Researcher: The target is the bacterial flagellar protein FlgN: MSDALVDKLLESFDELDRCIAVTKEVLGNKKGVPEDVVSRVNQYSDIVSKQRSLAEELRSHITGQNWSEVARHVKLINGLSTMIRDDAQAILSGAYNTVSSEKAEELLS

The starting nanobody, numbered sequentially along its chain, is: QVQLQESGGGLVQPGGSLRLSCAASGTTFELLLMGWYRQAPGKERELVASINPFNRTKYAESVEGRFTISRDNVKNTLYLQMNSLKPEDTAMYYCRDNIEDSWGQGTQVTVSS

Modeller: All structures and effects on binding here are computed, not measured.

Researcher: What does I99Q do? The binder's I99, in CDR3, rests against the target's K75 and L76.

Modeller: It scores level with the start, so I99 stays. Glutamine still reaches L76 and forms hydrogen bonds with K75, while the binder's F54 gains contact with M83. The polar bonds may just offset the loss of a hydrophobic side chain.

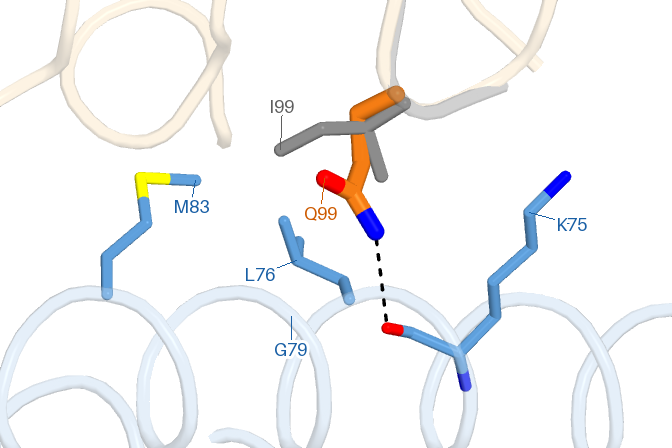
I99Q near K75 and L76, with the old binder laid onto the new pose, the old side chain gray, the new one orange and target residues blue. Here and below, any dashes link polar atoms that lie close in one sampled model; the text counts only contacts that most of the models share.

Researcher: And T28F? In CDR1, T28 only grazes the target's R72 and L76.

Modeller: That swap is predicted to boost binding and becomes the running best. Phenylalanine lies against the target's L54, H73 and L76, although the binder's L33 loses M83. The ring probably covers a largely hydrophobic patch that threonine is too short to fill.

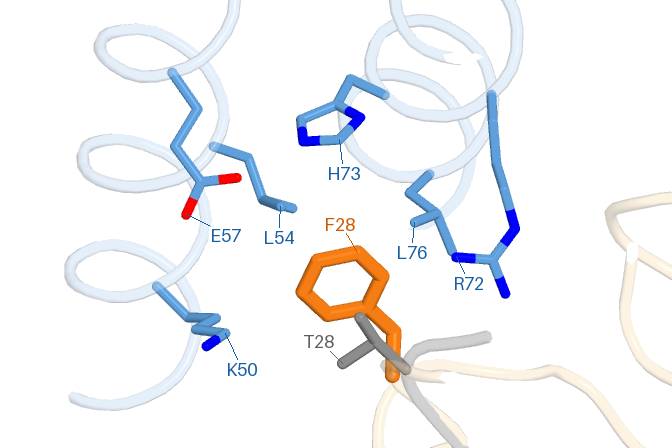
T28F beside the target's L54, H73 and L76.

Researcher: What about F54Y+R56T+I99V? In CDR2, F54 contacts the target's R40, Y44, I47, M83 and I84, and R56 touches R40 and forms a salt bridge with D87. I99 meets K75 and L76.

Modeller: This mutant scores far below the running best, with no reliable placement on the target. Adding a hydroxyl near hydrophobic residues, removing the salt bridge or shortening I99 could each cost something, but their effects can't be separated.

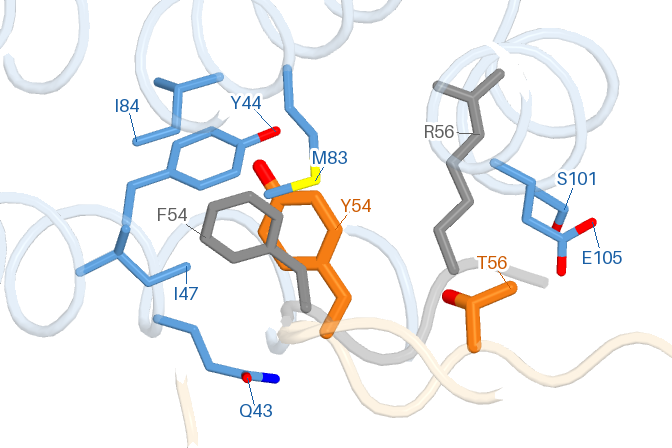
F54Y+R56T with the target's Y44, I47, M83 and I84.

Researcher: How does T27Y+P53M+I99W fare? T27 in CDR1 hydrogen-bonds to the target's R72, P53 in CDR2 sits against L80 and M83, and I99 against K75 and L76.

Modeller: Predicted binding drops sharply, and the docking is too uncertain to read contacts from. All three side chains grow, so crowding is plausible, though no single swap can be blamed.

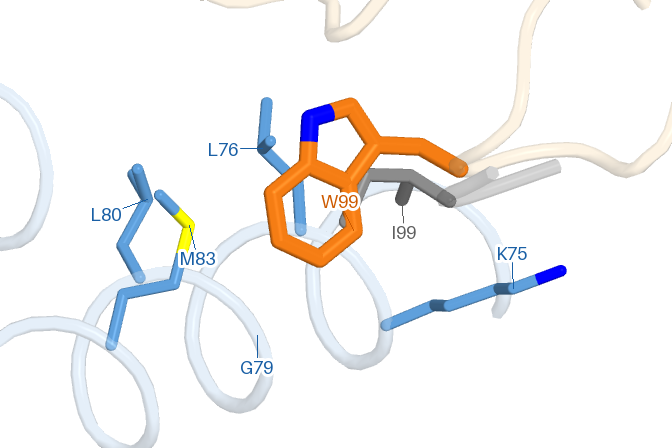
I99W near the target's K75 and L76.

Researcher: What does F54L do? The ring there lies among the target's R40, Y44, I47, M83 and I84.

Modeller: It scores above the running best and takes its place, keeping T28F. The binder shifts, and leucine contacts Q43, Y44, M83 and D87. A smaller, branched side chain that is still hydrophobic may let CDR2 settle more comfortably against the helices.

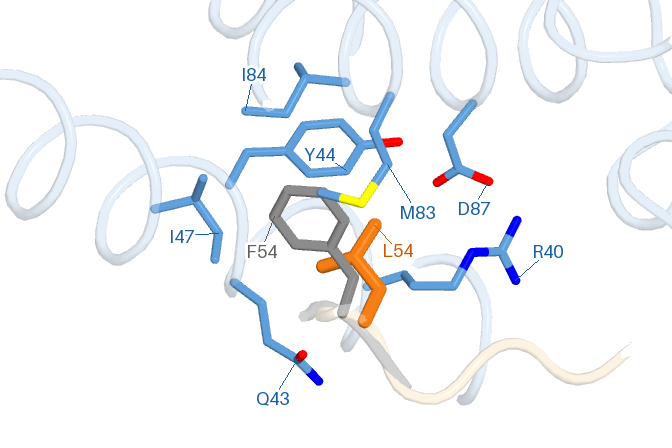
F54L among the target's Q43, Y44, M83 and D87.

Researcher: And R56Y? In this pose, R56 lies against the target's R40, another positive charge, and hydrogen-bonds to the backbone of the target's Y96.

Modeller: The swap is predicted to diminish binding, so R56 stays. Tyrosine finds no lasting contact with the target. Arginine's reach and hydrogen bonding seem to be worth more than relief from the charge repulsion.

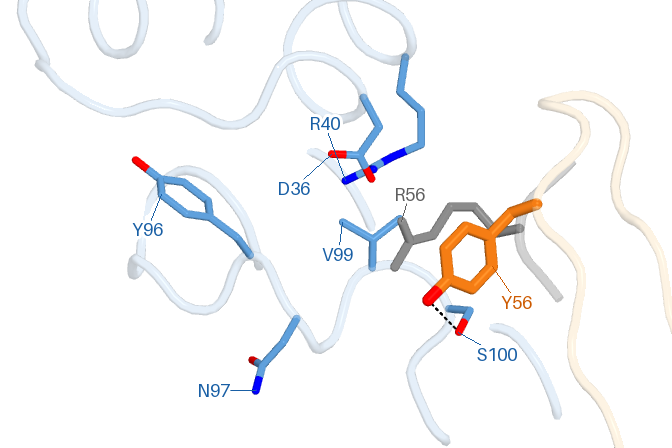
R56Y near the target's R40 and Y96.

Researcher: Take F28R+L54Y+Y59W. F28 covers the target's L54, H73 and L76. The binder's own L54 touches Q43, Y44, M83 and D87, and Y59 in CDR2 just brushes the target's S101.

Modeller: That combination lands far below the running best. In a shifted pose, R28 keeps the target's L54 and forms a salt bridge with E57, but gives up H73 and L76. Y54 contacts R40, Q43, Y44 and M83, while W59 makes no consistent contact. The binder's P53 also loses L80, and I99 loses K75. The new salt bridge apparently can't make up for the combined losses.

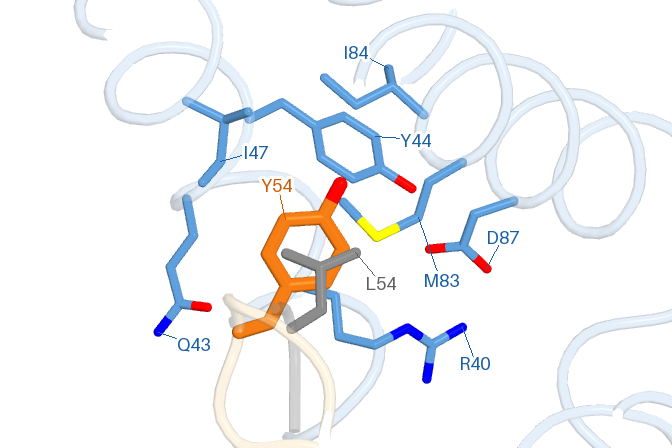
L54Y beside the target's R40, Q43, Y44 and M83.

Researcher: What happens with F28M+P53L+Y59S? F28 sits on the target's L54, H73 and L76, P53 on L80 and M83, and Y59 is at the fringe by S101.

Modeller: The prediction is much weaker binding, without a dependable pose. Losing the aromatic ring at 28 or proline's restraint on the loop might matter, but this mutant isolates neither.

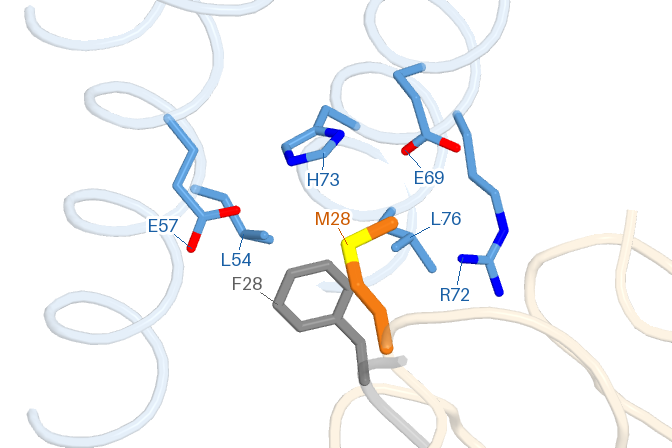
F28M near the target's L54, H73 and L76.

Researcher: And L31Y+L33I+E100D? In CDR1, L31 touches the target's K50 and L80, while L33 has no stable partner. In CDR3, E100 forms a salt bridge with R72.

Modeller: This one scores above the running best, and all three swaps carry forward. The pose moves, with Y31 retaining K50 and L80 and I33 reaching G79. D100 makes no steady contact and T27 loses its hydrogen bond to R72, but the binder's D101 now forms a salt bridge with K75. The gain may come from the overall reseating, and no one swap can take the credit.

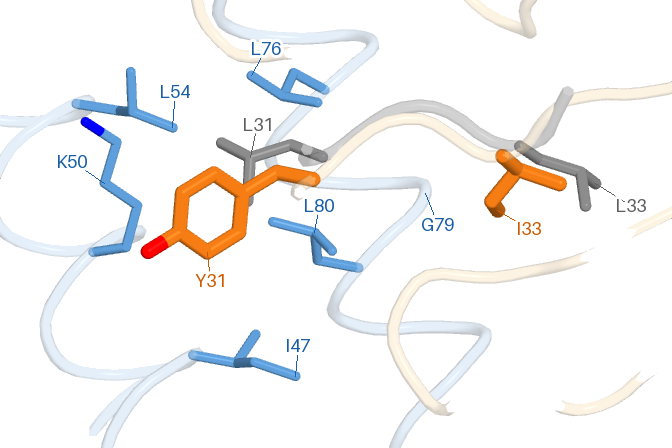
L31Y+L33I with the target's K50, G79 and L80.

Researcher: What about L32T? That CDR1 leucine only skims the target's L76.

Modeller: Predicted binding is essentially unchanged, so L32 remains. Threonine skims L76 too. The binder's G26 gains a backbone hydrogen bond to R72, Y31 trades L80 for L76, and F28 loses H73. Those small changes seem to cancel.

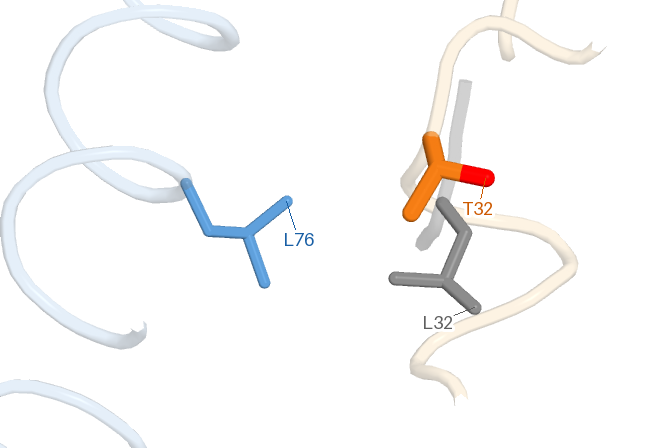
L32T next to the target's L76.

Researcher: How about Y31R? The tyrosine lies against the target's K50 and L80.

Modeller: It is predicted to diminish binding severely, and no trustworthy pose emerges. A positive charge beside K50 is a likely problem, and arginine is probably a poor partner for hydrophobic L80 as well.

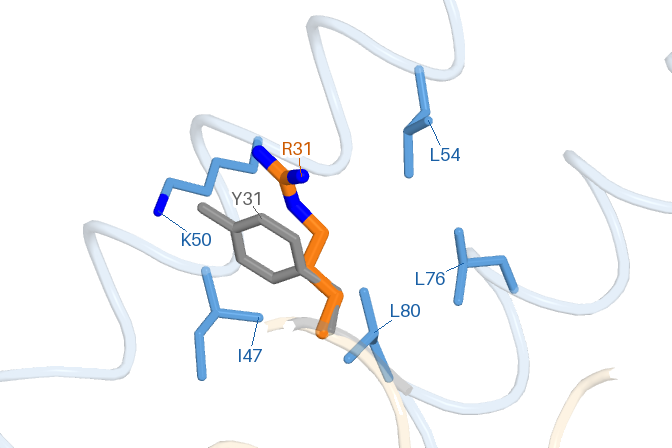
Y31R near the target's K50 and L80.

Researcher: And L32F, at that light contact with the target's L76?

Modeller: It scores on a par with the running best and isn't kept. The pose shifts, the ring makes fuller contact with L76, and the binder's D100 touches R72. Since threonine and phenylalanine both make little difference, position 32 looks peripheral.

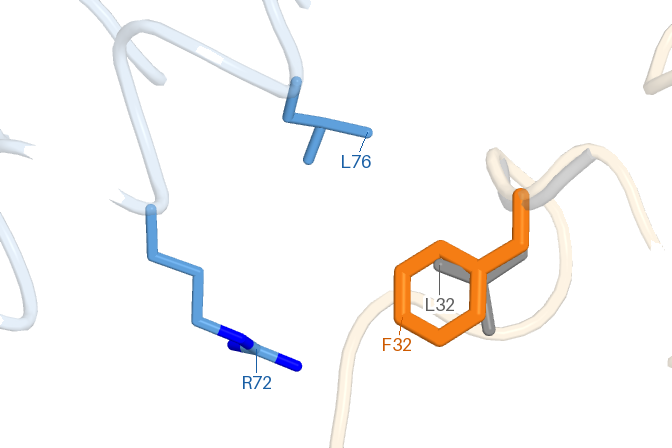
L32F near the target's R72 and L76, with the old binder laid onto the new pose.

Researcher: What does F28L+P53V+R56W do? F28 now contacts the target's K50, L54, H73 and L76. P53 meets L80 and M83, and R56 lies against R40 with a salt bridge to D87.

Modeller: The mutant falls far below the running best. L28 loses only K50, V53 adds I47, and W56 touches R40, Y44 and D87 without a salt bridge. The binder's L54 loses R40 and D87, Y31 exchanges L80 for the target's L54 and L76, and T27 regains its bond to R72. The missing salt bridge may contribute, but these contacts don't explain so large a drop.

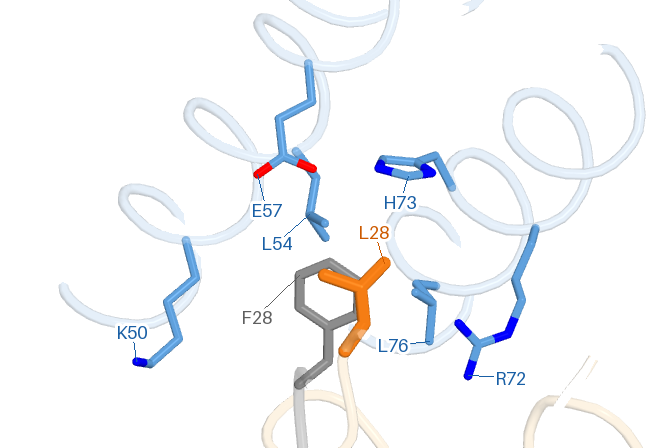
F28L beside the target's L54, H73 and L76.

Researcher: What if Y31, against the target's K50 and L80, is swapped as Y31Q?

Modeller: That is expected to diminish binding, so tyrosine stays. Glutamine touches the same residues, but its polar amide probably covers L80 and the carbon stem of K50 less well than a ring does.

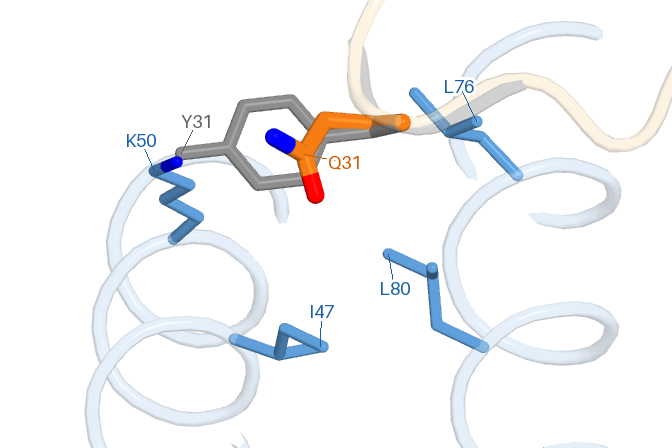
Y31Q with the target's K50 and L80.

Researcher: And P53F? The proline nestles against the target's L80 and M83.

Modeller: It scores far below the running best, and the binder can't be placed with confidence. As a lone swap, it shows that being hydrophobic isn't enough here. The ring may be too bulky, or CDR2 may need proline to hold its shape.

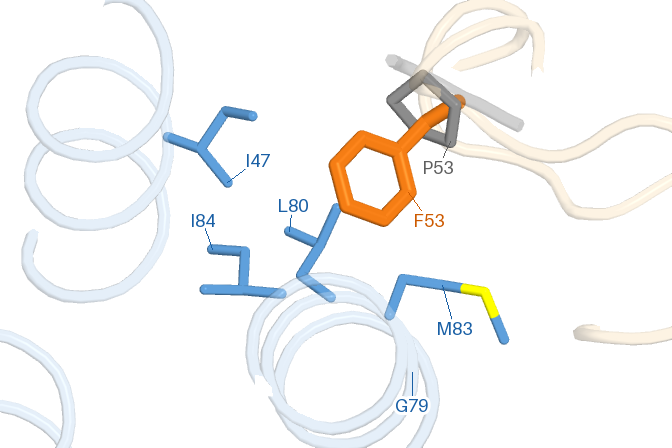
P53F near the target's L80 and M83.

Researcher: Consider Y31D+L54H+R56N. Y31 touches the target's K50 and L80, the binder's L54 contacts R40, Q43, Y44, I47, M83 and D87, and R56 sits by R40 and pairs with D87.

Modeller: Modelled binding is much weaker, with no convincing pose. Aspartate could in principle pair with K50, but the mutant makes two hydrophobic contact sites polar and removes the arginine's salt bridge. Any of these could contribute.

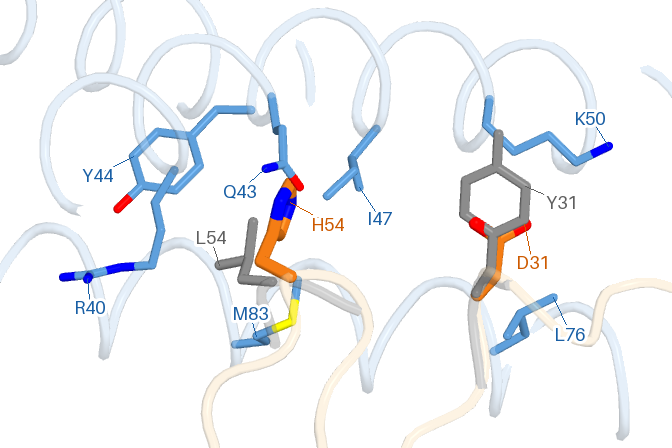
L54H+Y31D near the target's Y44, I47, K50 and M83, with the mutant laid onto the earlier design's pose.

Researcher: What does L54H do alone, where leucine spans the target's R40, Q43, Y44, I47, M83 and D87?

Modeller: By itself it scores far below the running best. Histidine keeps R40, Y44, I47 and M83 but loses Q43 and D87, while the binder's F28 loses H73 and P53 loses L80. A polar ring probably suits this partly hydrophobic site poorly and loosens the fit elsewhere.

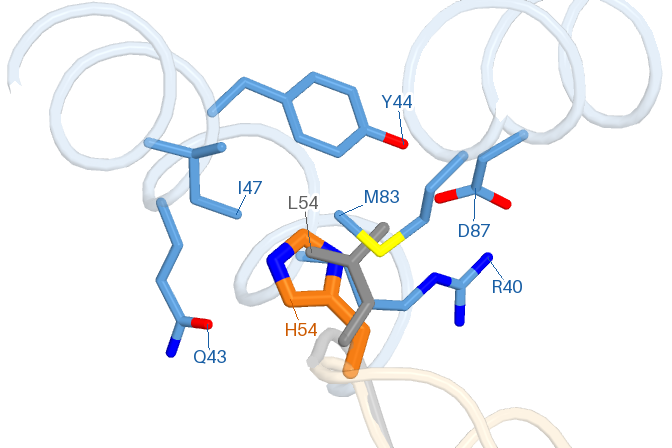
L54H among the target's R40, Y44, I47 and M83.

Researcher: And Y31N, replacing the ring that meets the target's K50 and L80?

Modeller: Predicted binding diminishes, and the swap is dropped. Asparagine makes only glancing contact with K50, L76 and L80. It seems too polar, like glutamine, and too short to cover this surface.

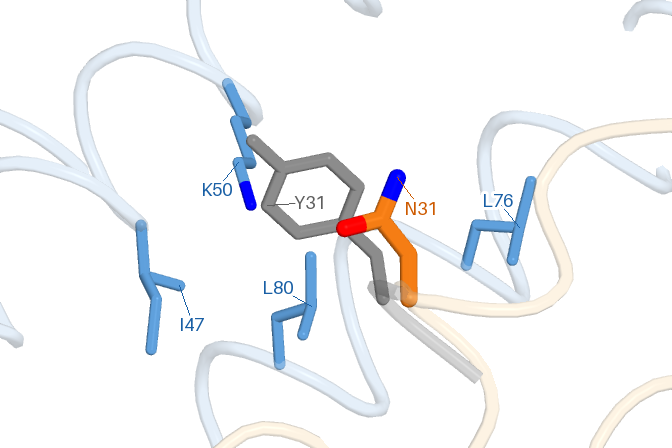
Y31N near the target's K50, L76 and L80.

Researcher: Which design comes out best overall?

Modeller: T28F+L31Y+L33I+F54L+E100D scores far above the start and has a confidently predicted interface. Its sequence is: QVQLQESGGGLVQPGGSLRLSCAASGTFFEYLIMGWYRQAPGKERELVASINPLNRTKYAESVEGRFTISRDNVKNTLYLQMNSLKPEDTAMYYCRDNIDDSWGQGTQVTVSS

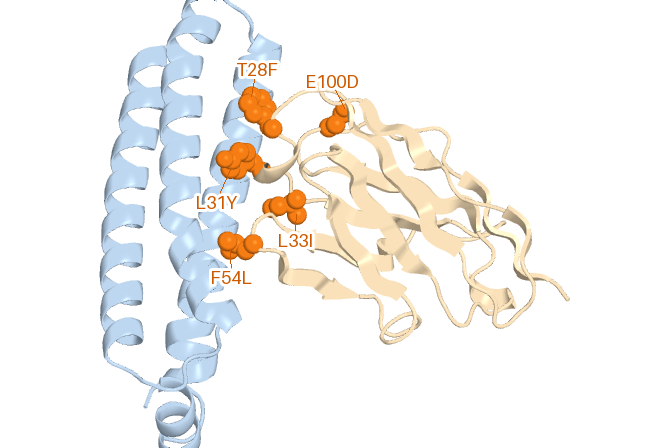
The final complex, with the target pale blue, the binder pale orange and side chains that differ from the start as orange spheres.

Researcher: So what does FlgN want from a binder?

Modeller: The predictions favor well-fitted hydrophobic side chains across its helices. In CDR1, that means phenylalanine at 28 over the target's K50, L54, H73 and L76, and tyrosine at 31 against K50 and L80. In CDR2, they favor compact proline at 53 against L80 and M83, and leucine over phenylalanine at 54, by Y44, I47 and M83. The binder's I33, N52 and I99 extend the contact to G79, M83, K75 and L76.

Salt bridges complete the modelled interface, from the binder's R56 to D87 and from its D101 to K75. Position 32 tolerates both smaller and larger side chains, and 99 accepts glutamine on the starting design.

The predictions argue against arginine or an amide at 31, a bulky ring at 53, histidine at 54 and tyrosine in place of R56. Suitable size and chemistry appear to matter more than simply touching more of the target.